The starting design was a 70-residue helical minibinder, modelled against the Thoeris anti-defense 2-like domain-containing protein from Agricanvirus. All structures and outcomes described here were computed, and none has been tested experimentally.

Target sequence: MTDKSEISHGGGDQPMEKEQSNLSVLVNYSTGVMEGDRFSYSVALALLKDGIKIKREEWSNAFLVFVPGTQNVELPKGSPYEVALHGKKSVANIRPHVDLYTEYGEFEVGWTPTQPDLHAQDWMIVLDKPSVNEDEDNS

Starting design: SREEEKREKLIAFRAQFFKENAAELQAKIAAYRAGGGPSPEQQKEIEKLHEELMKSLAPKQKAFEAELDQ

Backbone model:
Amino acid sequence: MTDKSEISHGGGDQPMEKEQSNLSVLVNYSTGVMEGDRFSYSVALALLKDGIKIKREEWSNAFLVFVPGTQNVELPKGSPYEVALHGKKSVANIRPHVDLYTEYGEFEVGWTPTQPDLHAQDWMIVLDKPSVNEDEDNS
Amino acid sequence: SREEEKREKLIAFRAQFFKENAAELQAKIAAYRAGGGPSPEQQKEIEKLHEELMKSLAPKQKAFEAELDQ
């Protein structure tokens, strides 16, 4: 189950990360994919649409993420979409798309495969490592 | 290639095995998450059940891999 990342931590929310931090899923039960498996883009795309991050074996600290569509996104006055629509709409729907999280820590919105990506057989999953309170990294 | 097809078939085999044998474990995980955890004790339970599932998978996967090598 994918929780929406837009749900912020309000007062009274349970502290999810610490109490759930040790549930490490090395296996995606519905897909049968395990850490270290390599596969075609066809398999990778299916996993991506299921919400699993994927990468090429040789990518360093980069991965693809599937971003589900969002309905009724508010378009702030002066924002690019609002300006492009000449103020005729204050909300819009955003279609699903694939983003690349780059090795430099940025999301590139709207990734598409290259021909080499389409023919590659070195696609892999990227596991989510639950946030743990490690003094060195979070202090 | 034959190596790539073998890997994909193995993934599909595991998916089918889990569809047939992991439904109760998946339901427990979902229920614990909906209840705000798993607690440390629930986490140990999940890990034990997962290990038992993997032990059940291992001989079936080995037999399937042998069939693929023929």

The binder's first helix lay along a target loop, with Glu4 near target Gln121, Glu8 hydrogen-bonded to target Ser40, and Ile11 and Arg14 against the stretch from target Gly32 to Phe39. Binder Phe18, Leu25 and Gln26, together with His50 and Leu53 of the second helix, surrounded target Tyr29. Each new design carried one mutation and was compared with the reference, the best design up to that point.

The first design, F18Y, was predicted to bind worse. Binder Phe18 had rested against target Val27, Tyr29 and Gly32, whereas the tyrosine variant could not be placed reliably. The added hydroxyl may have found neither room nor a partner among these neighbours.

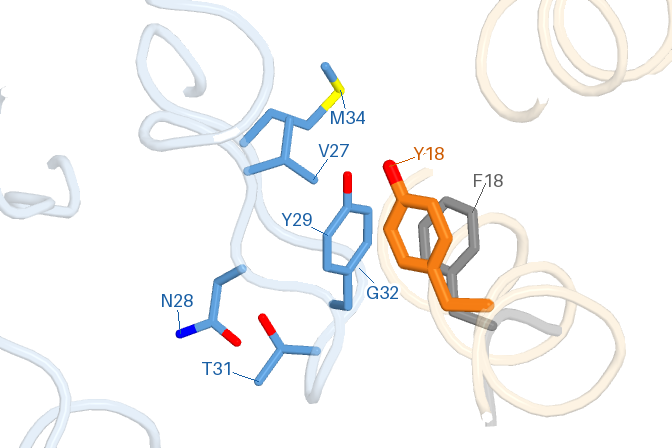
F18Y near target Val27, Tyr29 and Gly32, with the old side chain in gray, the new one in orange and target residues in blue. These views use one predicted model apiece and draw its polar contacts as dashes; a bond that most other predictions lack is treated as absent in the text.

S39T was predicted to be tolerated. This binder loop position made no lasting contact with the target as either serine or threonine, which probably left the extra methyl group with little to affect.

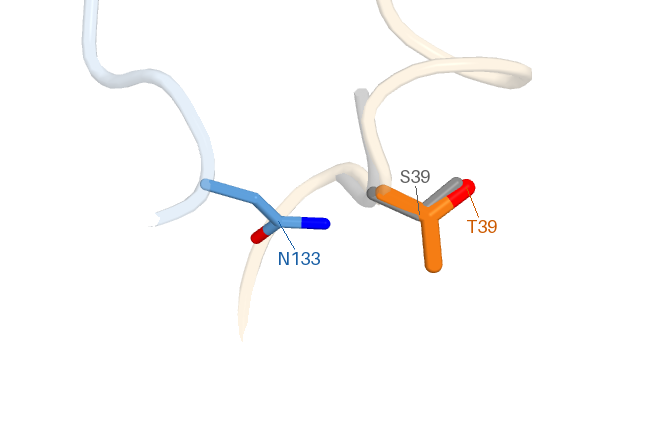
S39T and target Asn133, with the old binder overlaid on the new pose.

A22F was expected to hurt. Binder Ala22 had only grazed target Tyr29, and with phenylalanine the model no longer settled on a binding mode. The space beside the target's ring was perhaps too narrow for a second ring.

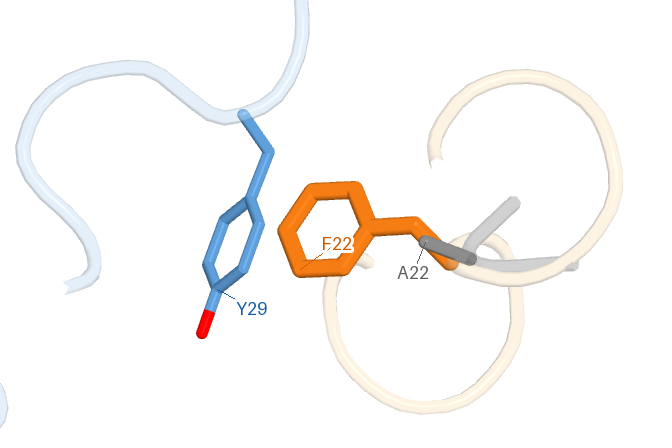
A22F beside target Tyr29.

With Q43K, the modelled interface was about as good as before. Binder Gln43 had leaned on target Leu23, while lysine merely brushed target Gln20, suggesting that the original contact contributed little.

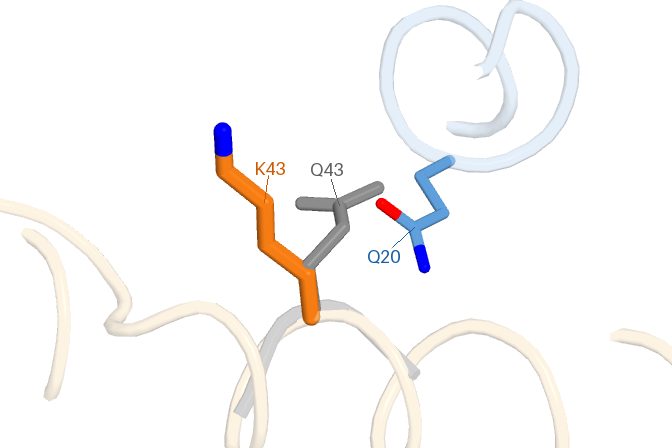
Q43K and target Gln20, with the old binder overlaid on the new pose.

R14F was predicted to be severely damaging. Binder Arg14 had formed a salt bridge with target Asp37, hydrogen-bonded to the backbone of Gly32 and lain against Met34. Phenylalanine can supply neither the charge nor the hydrogen bond, which may explain why no dependable complex emerged.

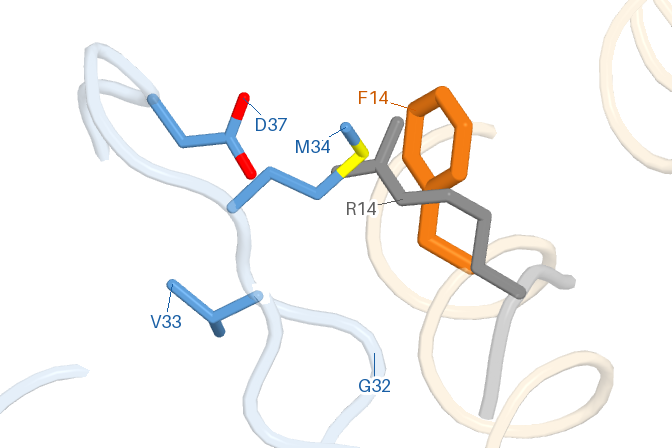
R14F overlaid on the earlier pose, with target Gly32, Val33, Met34 and Asp37.

A58E left predicted binding essentially unchanged. Neither residue at this second-helix position engaged the target consistently. Binder Glu8 lost its hydrogen bond to target Ser40 and binder Ile11 its contact with target Phe39, at no evident cost.

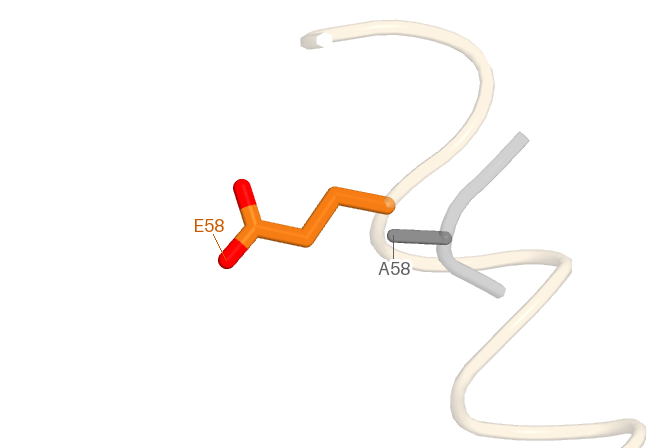
A58E, with no target residue close enough to be drawn.

A15N made the modelled interface deteriorate sharply. Binder Ala15 had sat against target Thr31, and the asparagine variant had no well-defined position on the target. A larger, polar side chain probably fitted poorly where the helix approached so closely.

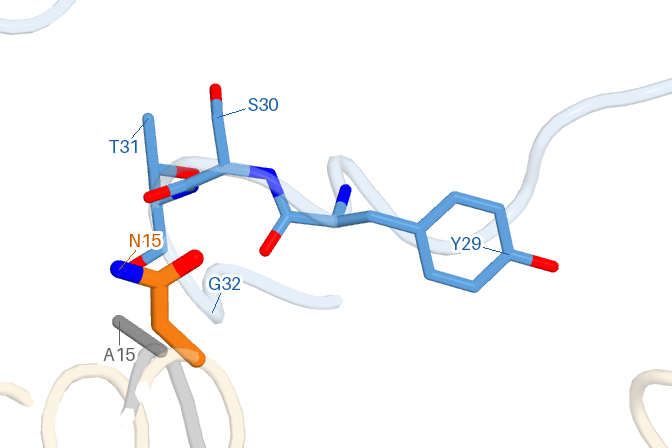
A15N overlaid on the earlier pose, with target Tyr29, Ser30, Thr31 and Gly32.

The H50Y design was predicted to bind worse. Binder His50 had touched target Val27 and Tyr29 and hydrogen-bonded to the latter. With tyrosine the placement became uncertain, possibly because the longer side chain could not reproduce that geometry.

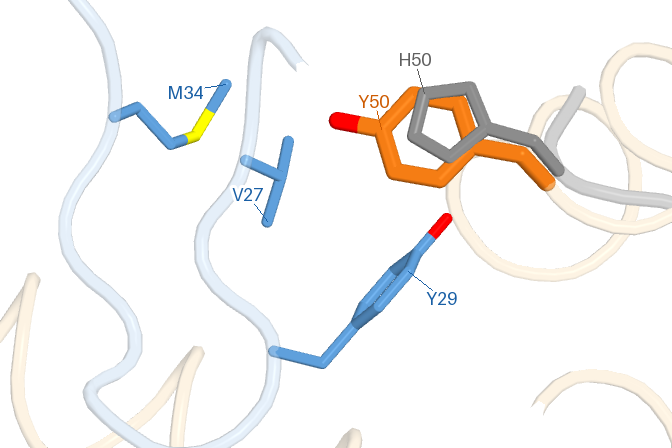
H50Y overlaid on the earlier pose, with target Val27, Tyr29 and Met34.

L25M was expected neither to help nor to hurt. Methionine kept leucine's contact with target Tyr29, as might be expected of a similarly sized hydrophobic residue, although binder Glu8 no longer reached target Val43. The starting design remained the reference.

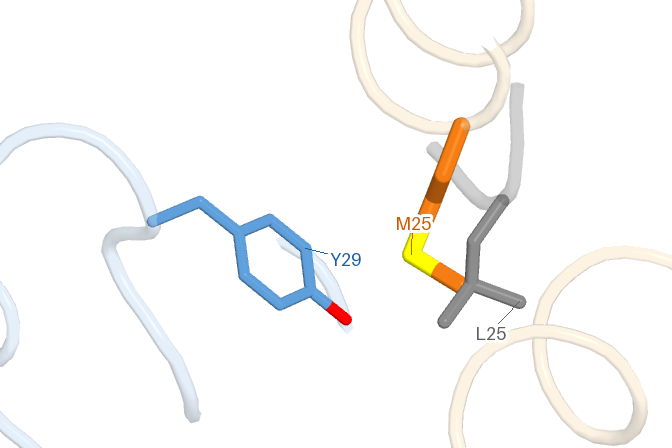
L25M beside target Tyr29.

E4L was predicted to be highly advantageous. Binder Glu4 had contacted only target Gln121, whereas leucine also reached Phe39 and Ser40. Replacing a carboxylate with a hydrocarbon side chain plausibly suited the aromatic surface there. Binder Glu8 also met target Phe39, binder Ser1 hydrogen-bonded to target Gln121, and binder Arg7 came close to the like-charged target Arg38. This design became the reference.

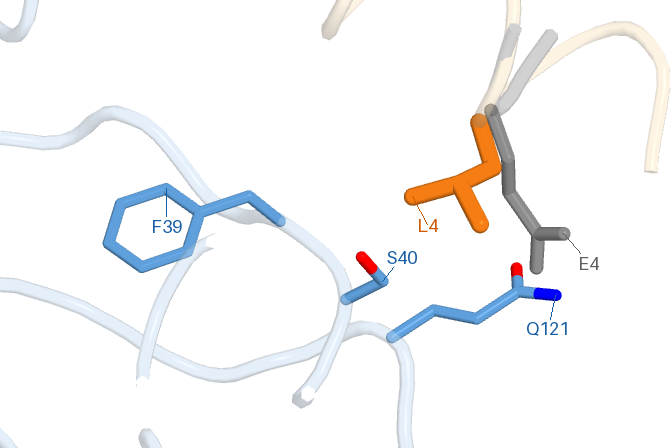
E4L with target Phe39, Ser40 and Gln121.

R7Q, made on this background, was expected to hurt considerably. Binder Arg7 had hydrogen-bonded to the target backbone at Arg38 and Gln121, while glutamine only touched target Phe39. The binder shifted, its Leu4 left target Phe39 and Ser40, and its Ser1 lost the bond to target Gln121. Arginine's reach and hydrogen bonds apparently outweighed any repulsion from the neighbouring positive charge.

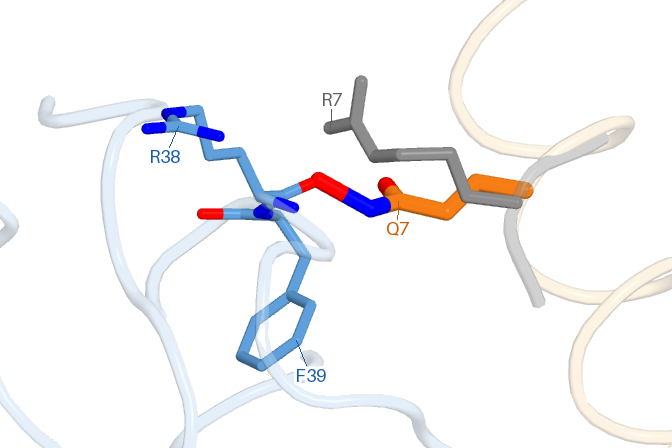
R7Q with target Arg38 and Phe39, the old binder overlaid on the new pose.

With Q26M, the modelled interface improved greatly. Methionine retained glutamine's contact with target Tyr29 and added one with target Leu26, a hydrophobic pair likely to prefer a nonpolar partner. The binder repositioned, bringing its Phe18 against target Asn28 and Met34 and its Ala22 against target Tyr29, although binder Ser1 lost its hydrogen bond. The design carrying E4L and Q26M became the reference.

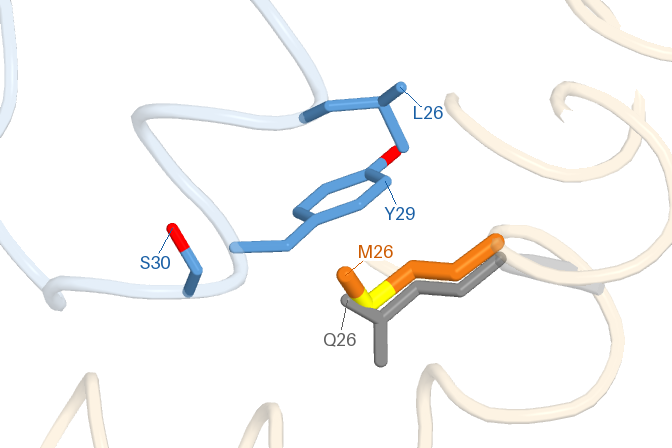
Q26M with target Leu26, Tyr29 and Ser30, the old binder overlaid on the new pose.

H50Y, repeated on the new reference, was predicted to bind much worse. Tyrosine lay against target Val25, giving up histidine's contact and hydrogen bond with target Tyr29. Binder Ala22 also left that ring, and other contacts were exchanged. Gains such as binder Met54 meeting target Met34 evidently did not compensate.

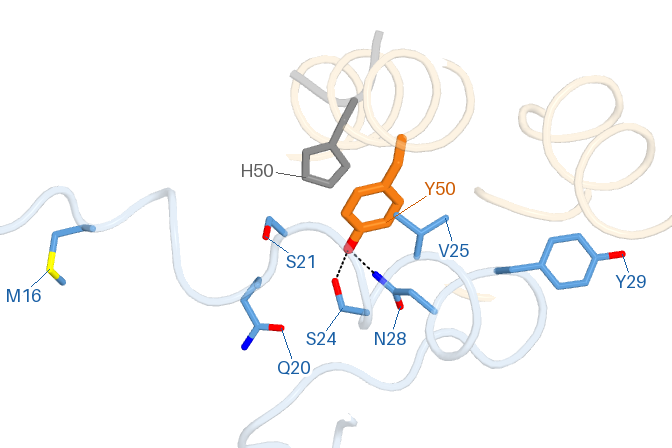
H50Y with target residues including Val25, Asn28 and Tyr29.

R14F was also retested and was again expected to hurt badly. Binder Arg14 had kept its bonds to target Gly32 and Asp37, and without it the model again found no convincing arrangement. The stronger predicted interface elsewhere did not appear to make this residue dispensable.

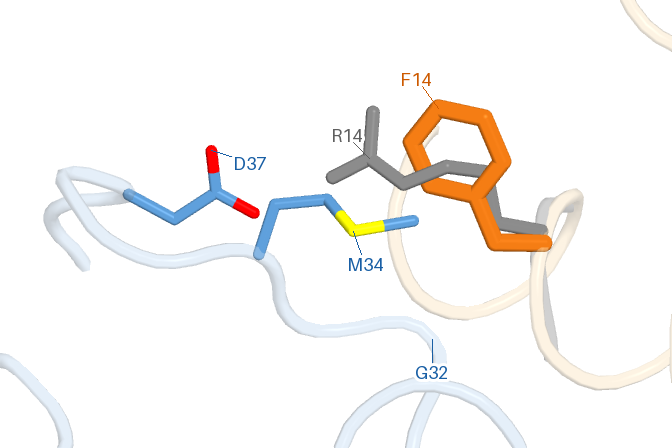
R14F overlaid on the earlier pose, with target Gly32, Met34 and Asp37.

H50M caused a large deterioration in the modelled interface. Like tyrosine, methionine contacted target Val25 instead of Tyr29. Binder Ile29 and Met54 gained contacts with target Val25 and Tyr29, respectively, while binder Ile46 left target Asn22. Both replacements lost histidine's hydrogen bond, suggesting that hydrophobic contact was a poor substitute for it.

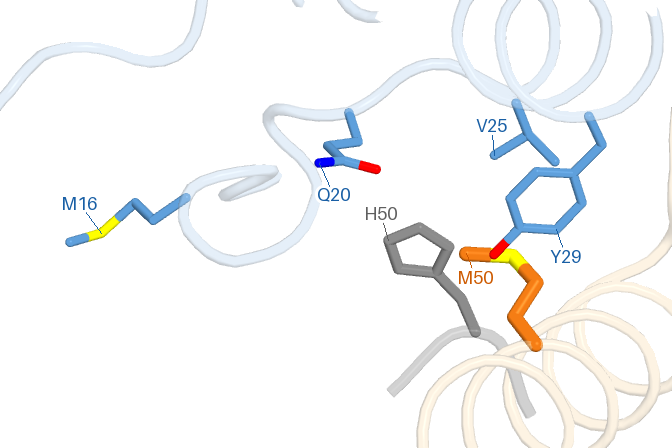
H50M with target Met16, Gln20, Val25 and Tyr29.

The R14K design was predicted to bind far worse. Lysine still touched target Gly32 but lost the backbone hydrogen bond, the salt bridge to target Asp37 and the contact with target Met34. Positive charge alone thus seemed insufficient, and the site probably depended on arginine's longer reach and branched hydrogen-bonding group.

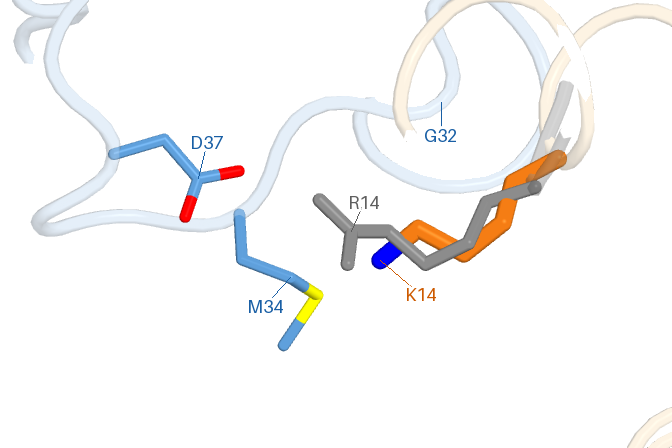
R14K with target Gly32, Met34 and Asp37.

E47R was predicted to be very damaging. Neither side chain made a persistent target contact, so direct interactions did not explain the result. The binder nevertheless moved, and its Phe18 and Ala22 lost the contacts gained with Q26M, while its Ala15 and Ile29 met target Thr31 and Leu23, respectively.

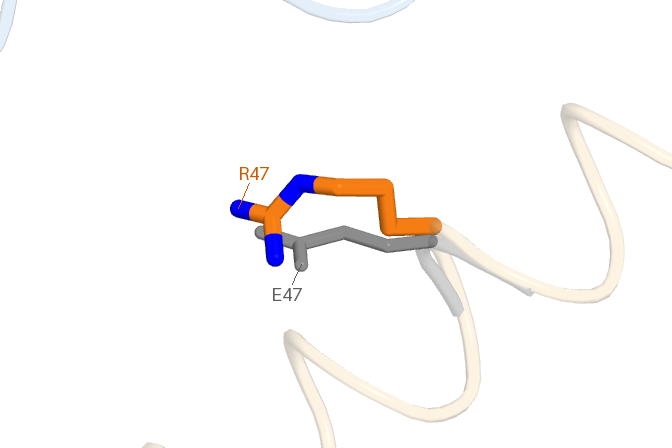
E47R, with the old binder overlaid on the new pose and no target residue close enough to be drawn.

F18I was expected to hurt substantially. Binder Phe18 had spanned target Asn28, Tyr29 and Met34, whereas isoleucine reached only Tyr29. The binder shifted, separating its Ala22 from target Tyr29 and its Gln43 and Ile46 from target Asn22. Together with F18Y, this suggested a site suited to a broad, wholly nonpolar ring.

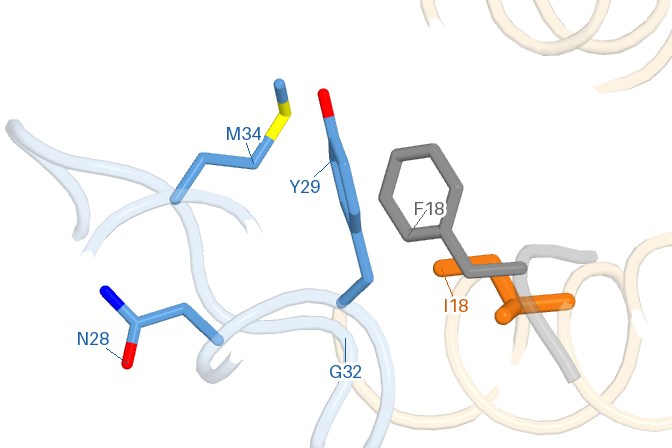
F18I with target Asn28, Tyr29, Gly32 and Met34.

The best design overall carried E4L and Q26M. It was predicted to bind far better than the starting design, and its interface was modelled with confidence.

Final design: SRELEKREKLIAFRAQFFKENAAELMAKIAAYRAGGGPSPEQQKEIEKLHEELMKSLAPKQKAFEAELDQ

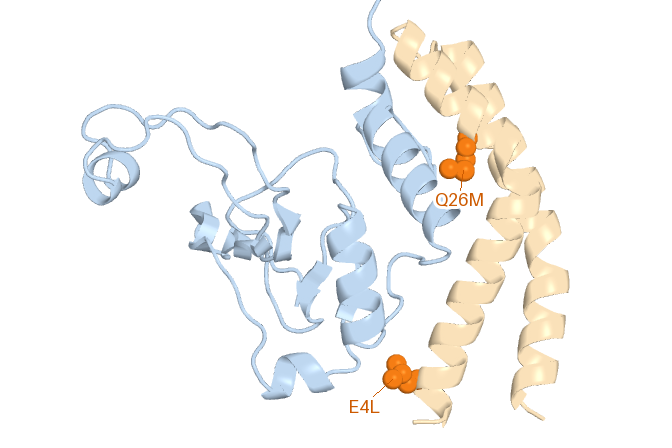
The final complex, with the target in pale blue, the binder in pale orange and the side chains at mutated positions 4 and 26 as orange spheres.

The predictions favored a binder that combined hydrophobic coverage of two target patches with precisely placed hydrogen bonds. At target Phe39, they favored leucine at binder position 4, supported by the untested Glu8 and Ile11. Around target Leu26 and Tyr29, they favored methionine at binder position 26, phenylalanine at 18 and either leucine or methionine at 25. The preferred polar anchors were binder Arg7 for the target backbone at Arg38 and Gln121, binder Arg14 for target Gly32 and Asp37, and binder His50 for target Tyr29.

The predictions argued against replacing these anchors or Phe18, even with similar residues, and against enlarging binder Ala15 or Ala22, at least in the starting design. Binder positions 39, 43 and 58 accepted the mutations tried, but reversing the charge of binder Glu47 was disfavored despite its lack of direct contact with the target.